# Fitting a nanobody to a DUF6303 protein

The surface this nanobody covers is a spread of strands and loops on a *Streptomyces* DUF6303 family protein, where aromatic and aliphatic side chains mix with charged ones.

Target sequence: MSRLEGPREFVAQLSVWEGCWRLYVVVLGSAERWPEFSFGRGLVVPSVQERSRALDRLGYVLADGARWEWSEDSEIPDDPGSPVLLIGSVRVCSRTEAAL

Starting nanobody: QVQLVESGGGSVQAGGSLRLSCAASGSTLRRYNMGWFRQAPGKEREGVAALPYLGGSTYYANSVKGRFTVSLDNAKNTVYLQMNSLKPEDTALYYCAALLVGRPPPEGGSSFQYWGQGTQVTVSA

This is the structural model for those sequences.
């Protein structure tokens, strides 16, 4: 794994799509489909615990020292008149690599 | 929709440097997860370097760590790949790719939705 480097880190991103909060892990080196979890219908932000359980089901854990961060944007790119889009993100590691 | 155009490819001798550009139009790149991929003849496309939307570590393939650097210039709406200490095995067609943040990856196929046409890099021994 590492030559004095820690486990490979990824980012997980969380946003509302089609009425559901959707969580996916951005596997930046892969063109293949990224791991994804969809929460039930509803617009209430999943709790930190719910997000952690979803990541665990996808095979990921929070990277050491990582905290969820939130940013605002517009739902339609470059259209400030469109509704606000909230995007959550957090650094994660694969559970297999984190266990080493 | 975003359109991506790569440039900056060319021929260079081993040990040389090149800087690839991926200029975007139709949408700001700050809303995207961005990646650089390459494909050599007869080989599968592989990820080289990538830059997540806010708050994440960049990705580099092990074969390019310490030699390649990815960066974003929001003012020019352009992603760069600085390639130093080039080797013959870096010879490939290089692609810029993007996925809009706030949208889950498409079902089937590639997770990256938008792709440029590629720019050729050739490194001679």

Numbering runs sequentially along each chain and follows no antibody scheme. All structures here, and the direction of every change in binding, come from computation and have not been checked by experiment. Each round makes a substitution in the best design so far and is judged against that design.

## CDR3 and the target around W34

What happens when the binder's CDR3 takes the substitution P105I? Predicted affinity rises, and I105 is carried forward. The proline rests against target Y24 and W34. Isoleucine keeps both, reaches target R33 and E36, and hydrogen-bonds to these newcomers through its backbone. The gain plausibly combines a well-fitting nonpolar side chain with a backbone freed from proline's ring.

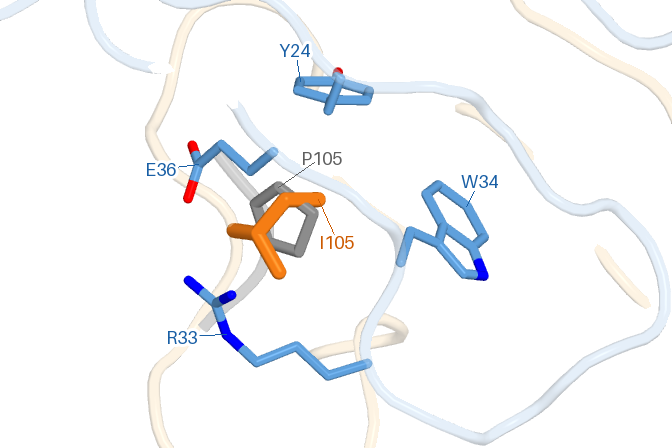
P105I beside target Y24, R33, W34 and E36, with the old side chain gray, the new one orange and target residues blue. Here and below, any dashes link polar atoms that lie close in one sampled model; the discussion ignores those that don't recur across predictions.

How does the neighbouring substitution, P104L, fare? The modelled interaction gets weaker, so P104 stays. Leucine trades proline's contacts with target W17 and R22 for target Y24, and binder I105 loses its hold on target E36. This proline's rigidity may help position its neighbour.

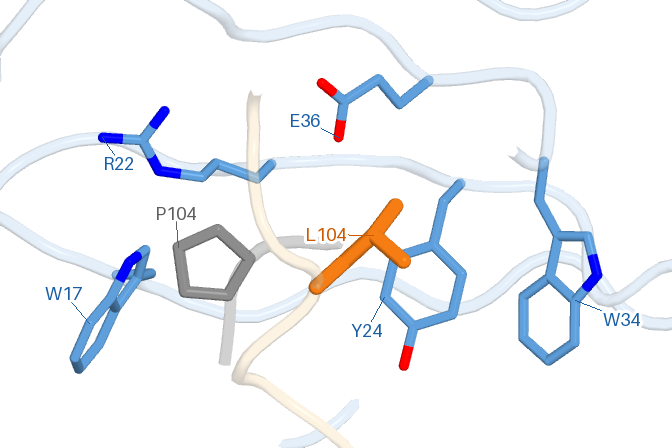
P104L with target W17, R22, Y24, W34 and E36.

Further along CDR3, what does F112I do? It is predicted to be harmful. Phenylalanine lies against target W34, whereas isoleucine meets target A31 instead. A small alanine probably offers poor compensation for the broad surface of a tryptophan.

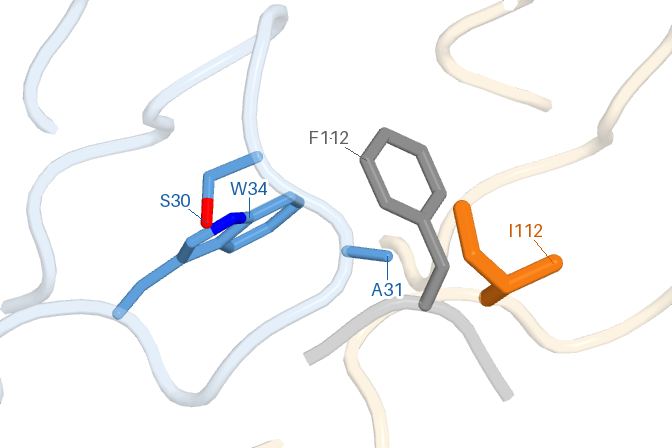
F112I with target S30, A31 and W34.

And what of a longer, flexible side chain there, F112M? Predicted affinity falls, and F112 is retained. Methionine still reaches target W34, but binder I105 loses its backbone hydrogen bond to target E36. Together, these rounds suggest that an aromatic ring suits position 112 better than nonpolar character alone.

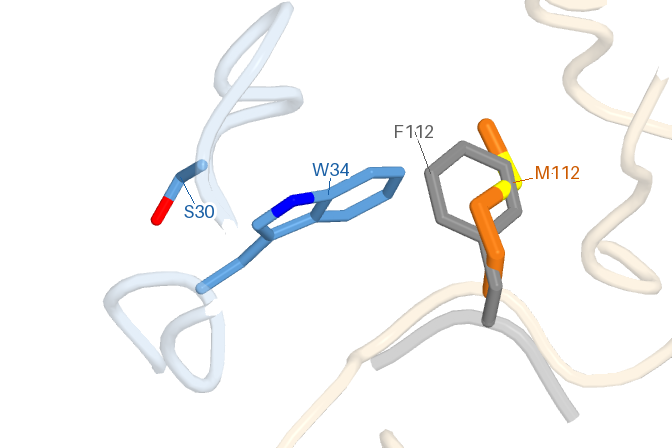
F112M with target S30 and W34.

What follows from trimming a CDR3 side chain with I105A? The substitution is predicted to be harmful. Alanine keeps the backbone hydrogen bond to target R33, but loses the one to E36 and the close fit against Y24, R33, W34 and E36. Simply avoiding proline appears insufficient.

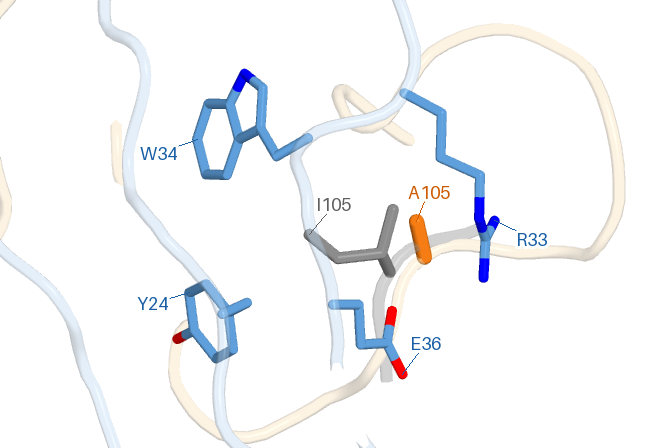
I105A with target Y24, R33, W34 and E36.

What if that side chain grows instead, with I105F? The modelled interaction weakens. Phenylalanine touches the same target residues as isoleucine, yet the backbone hydrogen bonds to target R33 and E36 disappear. Accommodating the ring may push the loop out of bonding position.

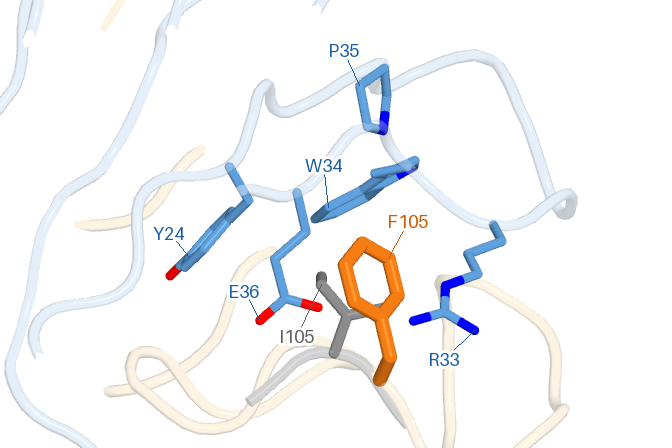
I105F with target Y24, R33, W34, P35 and E36.

How does CDR3 respond to G108A? The change is predicted to be harmless but no help, so G108 remains. Either residue only grazes target R33. Binder I105 loses its backbone hydrogen bonds with no evident cost, which warns against explaining other rounds by those bonds alone.

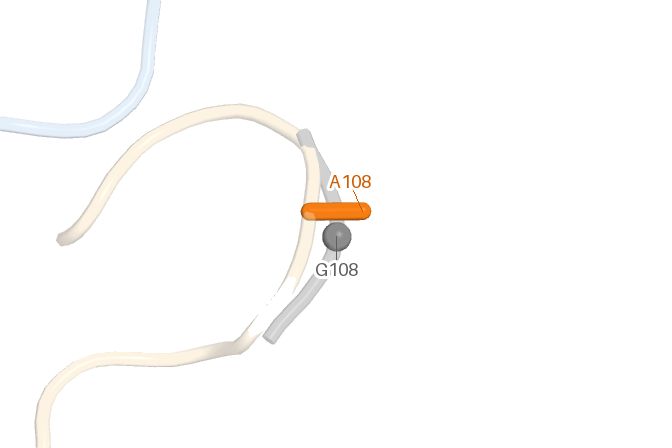
G108A, with no target residue close enough to be drawn.

## CDR2 near target S71

What does L54H do in CDR2? Predicted affinity is about unchanged, and L54 stays. Leucine is at the edge of contact with target S71, while histidine settles against it. An added contact need not bring a predicted benefit.

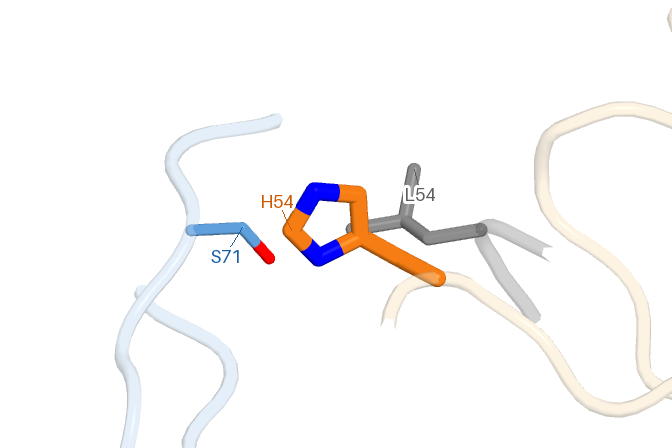
L54H with target S71.

## CDR3 along target A31 to E36

Back in CDR3, what is the effect of P106A? Predicted affinity drops. Proline's backbone accepts a hydrogen bond from target R33, but alanine makes no lasting contact with the target. Since alanine has the same carbonyl group, the ring's likely job is to hold that group in place.

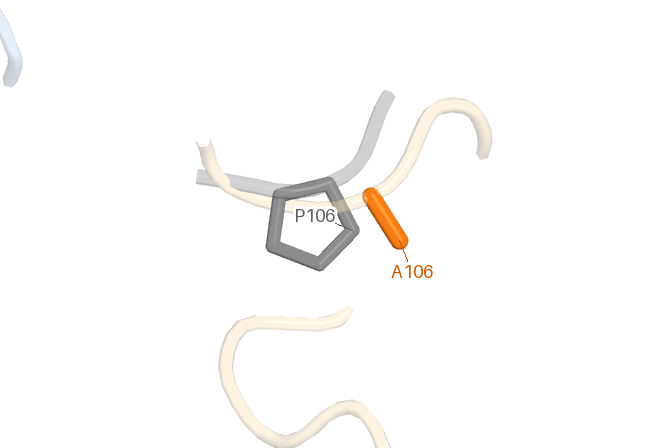
P106A, with no target residue near enough to show.

What comes of S111I, which makes a small polar residue larger and nonpolar? The modelled interaction gets weaker. Serine touches target W34 and hydrogen-bonds to the backbone of target A31, E32 and W34. Isoleucine lies along the same stretch without those bonds. Exposed target backbone seems to favor a polar partner here.

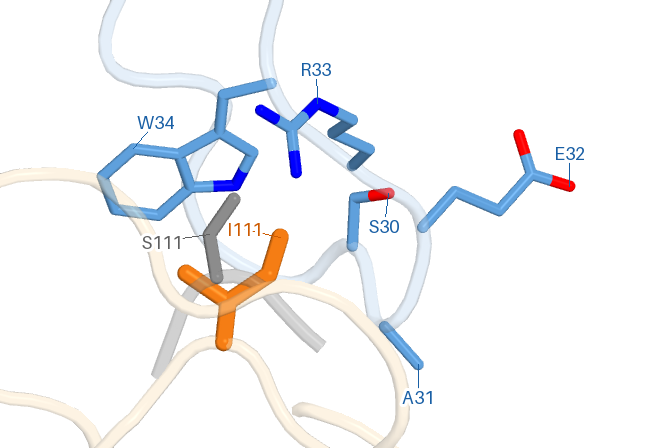
S111I with target S30, A31, E32, R33 and W34.

How does I105V, shorter by a single carbon, compare? It is predicted to be harmful. Valine preserves the backbone hydrogen bonds and the contacts with target Y24, R33 and E36, but no longer reaches W34. Isoleucine's extra length may therefore matter, although hydrogen bonds from binder S27 and T28 to target D78, and from binder Y53 to target S71, also vanish.

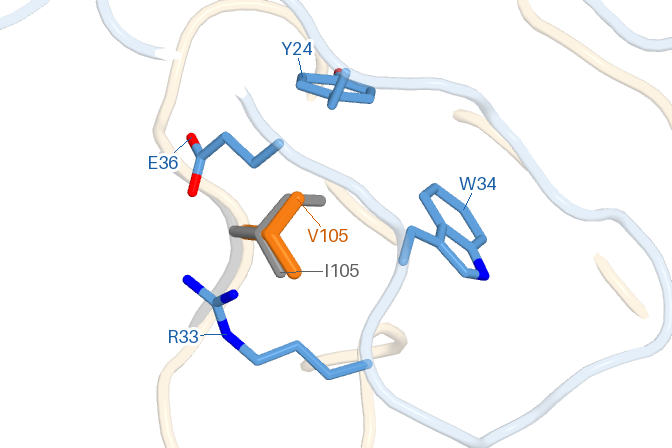
I105V with target Y24, R33, W34 and E36.

What happens when S111D introduces a negative charge? Predicted affinity falls, leaving S111 in place. Aspartate touches target R33 and W34 and keeps the hydrogen bond to W34's backbone, but loses those to target A31 and E32. No salt bridge with R33 appears. Both replacements suggest that this position suits a small, neutral hydroxyl group.

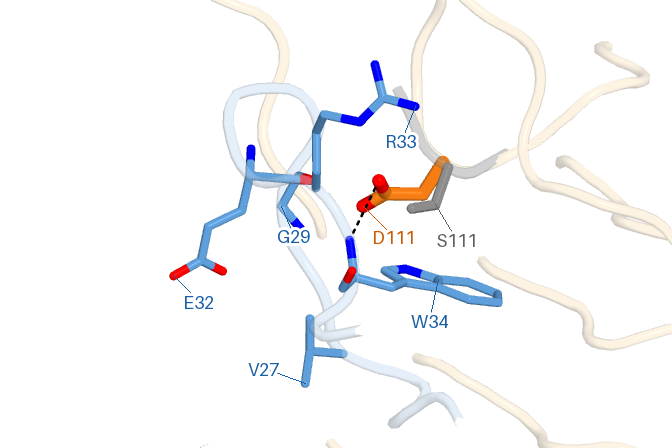
S111D with target V27, G29, E32, R33 and W34.

What does I105Y bring? The modelled interaction becomes weaker. Tyrosine touches and hydrogen-bonds to target R33, but gives up Y24, W34 and E36, while binder P106 loses its own bond to R33. As with phenylalanine, the ring may be too bulky for the loop to sit well.

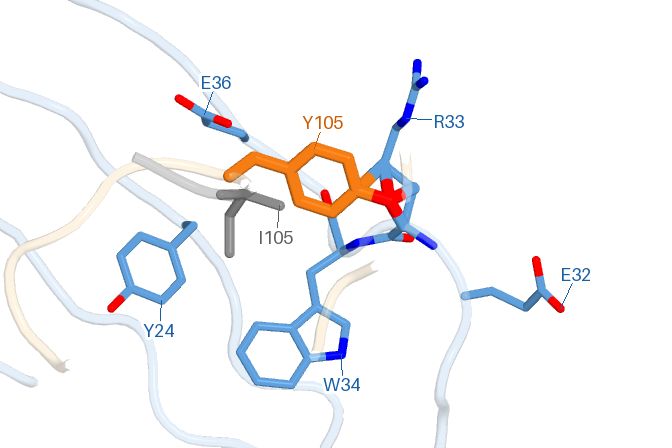
I105Y with target Y24, E32, R33, W34 and E36.

And a positive charge in that place, I105K? This is predicted to be harmful, and the best design so far keeps I105. Lysine finds no stable partner, not even target E36, and binder P106 and G109 lose their backbone hydrogen bonds to target R33. A charge probably sits poorly against aromatic rings and beside an arginine.

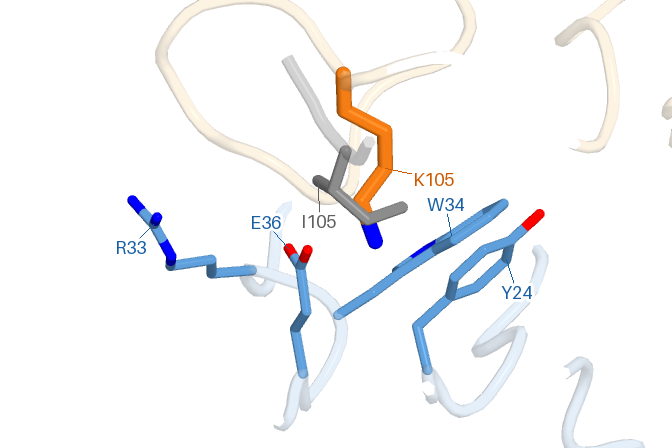
I105K with target Y24, R33, W34 and E36.

## CDR2 near the target's N-terminal segment

What is the result of Y59N in CDR2? It is predicted to be helpful, and N59 joins I105 in the best design so far. Tyrosine leans on target R8, L28 and G29. Asparagine instead touches target R8 and F10 and hydrogen-bonds to R8 and the backbone of E9. The backbone of binder Y60 also bonds to R8. A compact amide, able to both donate and accept hydrogen bonds, seems the better match for this polar patch.

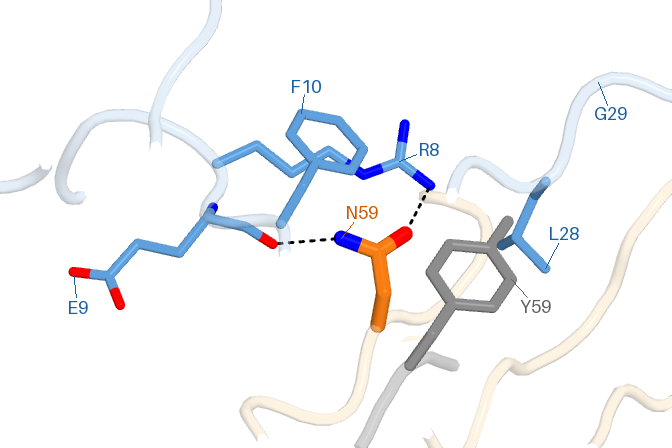
Y59N with target R8, E9, F10, L28 and G29.

## CDR3 at target Y24 and W34

With N59 present, what does restoring proline through I105P do? Predicted affinity falls, so I105 stays. Proline touches only target W34, losing Y24, R33 and E36 along with the backbone hydrogen bond to R33. The preference seen in the first round holds with either residue at binder position 59.

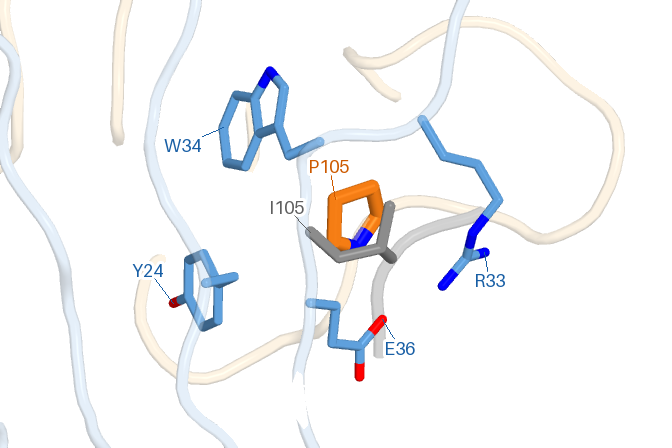
I105P with target Y24, R33, W34 and E36.

Near the start of CDR3, how does L99F fare? The modelled interaction gets stronger, and F99 is kept. Leucine contacts target W34, while phenylalanine spans both W34 and Y24. Elsewhere, binder Y53 regains its hydrogen bond to target S71, and binder N33 loses one to target Y24. The wider aromatic contact plausibly outweighs that loss and a new close approach of like charges, binder K65 and target R8.

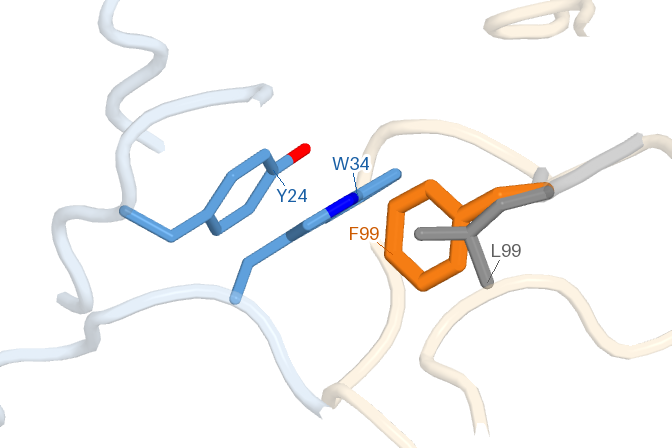
L99F with target Y24 and W34.

## The whole interface

The best design overall carries Y59N + L99F + P105I. Its predicted binding is far better than that of the starting nanobody, and its interface is modelled with confidence.

Final sequence: QVQLVESGGGSVQAGGSLRLSCAASGSTLRRYNMGWFRQAPGKEREGVAALPYLGGSTNYANSVKGRFTVSLDNAKNTVYLQMNSLKPEDTALYYCAAFLVGRPIPEGGSSFQYWGQGTQVTVSA

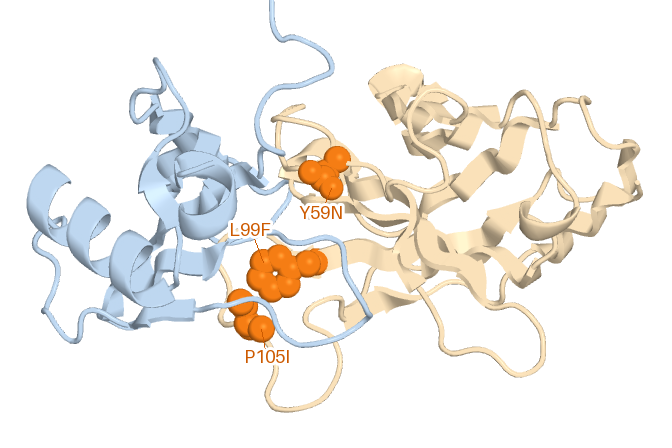
The final complex, with the target pale blue, the binder pale orange and the side chains that differ from the start as orange spheres.

The predictions favor a binder that covers target Y24 and W34 with closely fitting nonpolar side chains: phenylalanine at binder positions 99 and 112, and isoleucine at 105. They also favor prolines at 104 and 106, probably to shape CDR3, a serine at 111 to bond with target backbone, and an asparagine at 59 facing target R8 to F10. Binder R30 and R31 form salt bridges with target D73, and binder S27 and T28 hydrogen-bond to target D78, though no round tests those positions.

The modelled results argue against smaller, aromatic, positively charged or proline residues at binder position 105, aliphatic replacements at 112, bulk or negative charge at 111, and giving up the prolines that flank I105.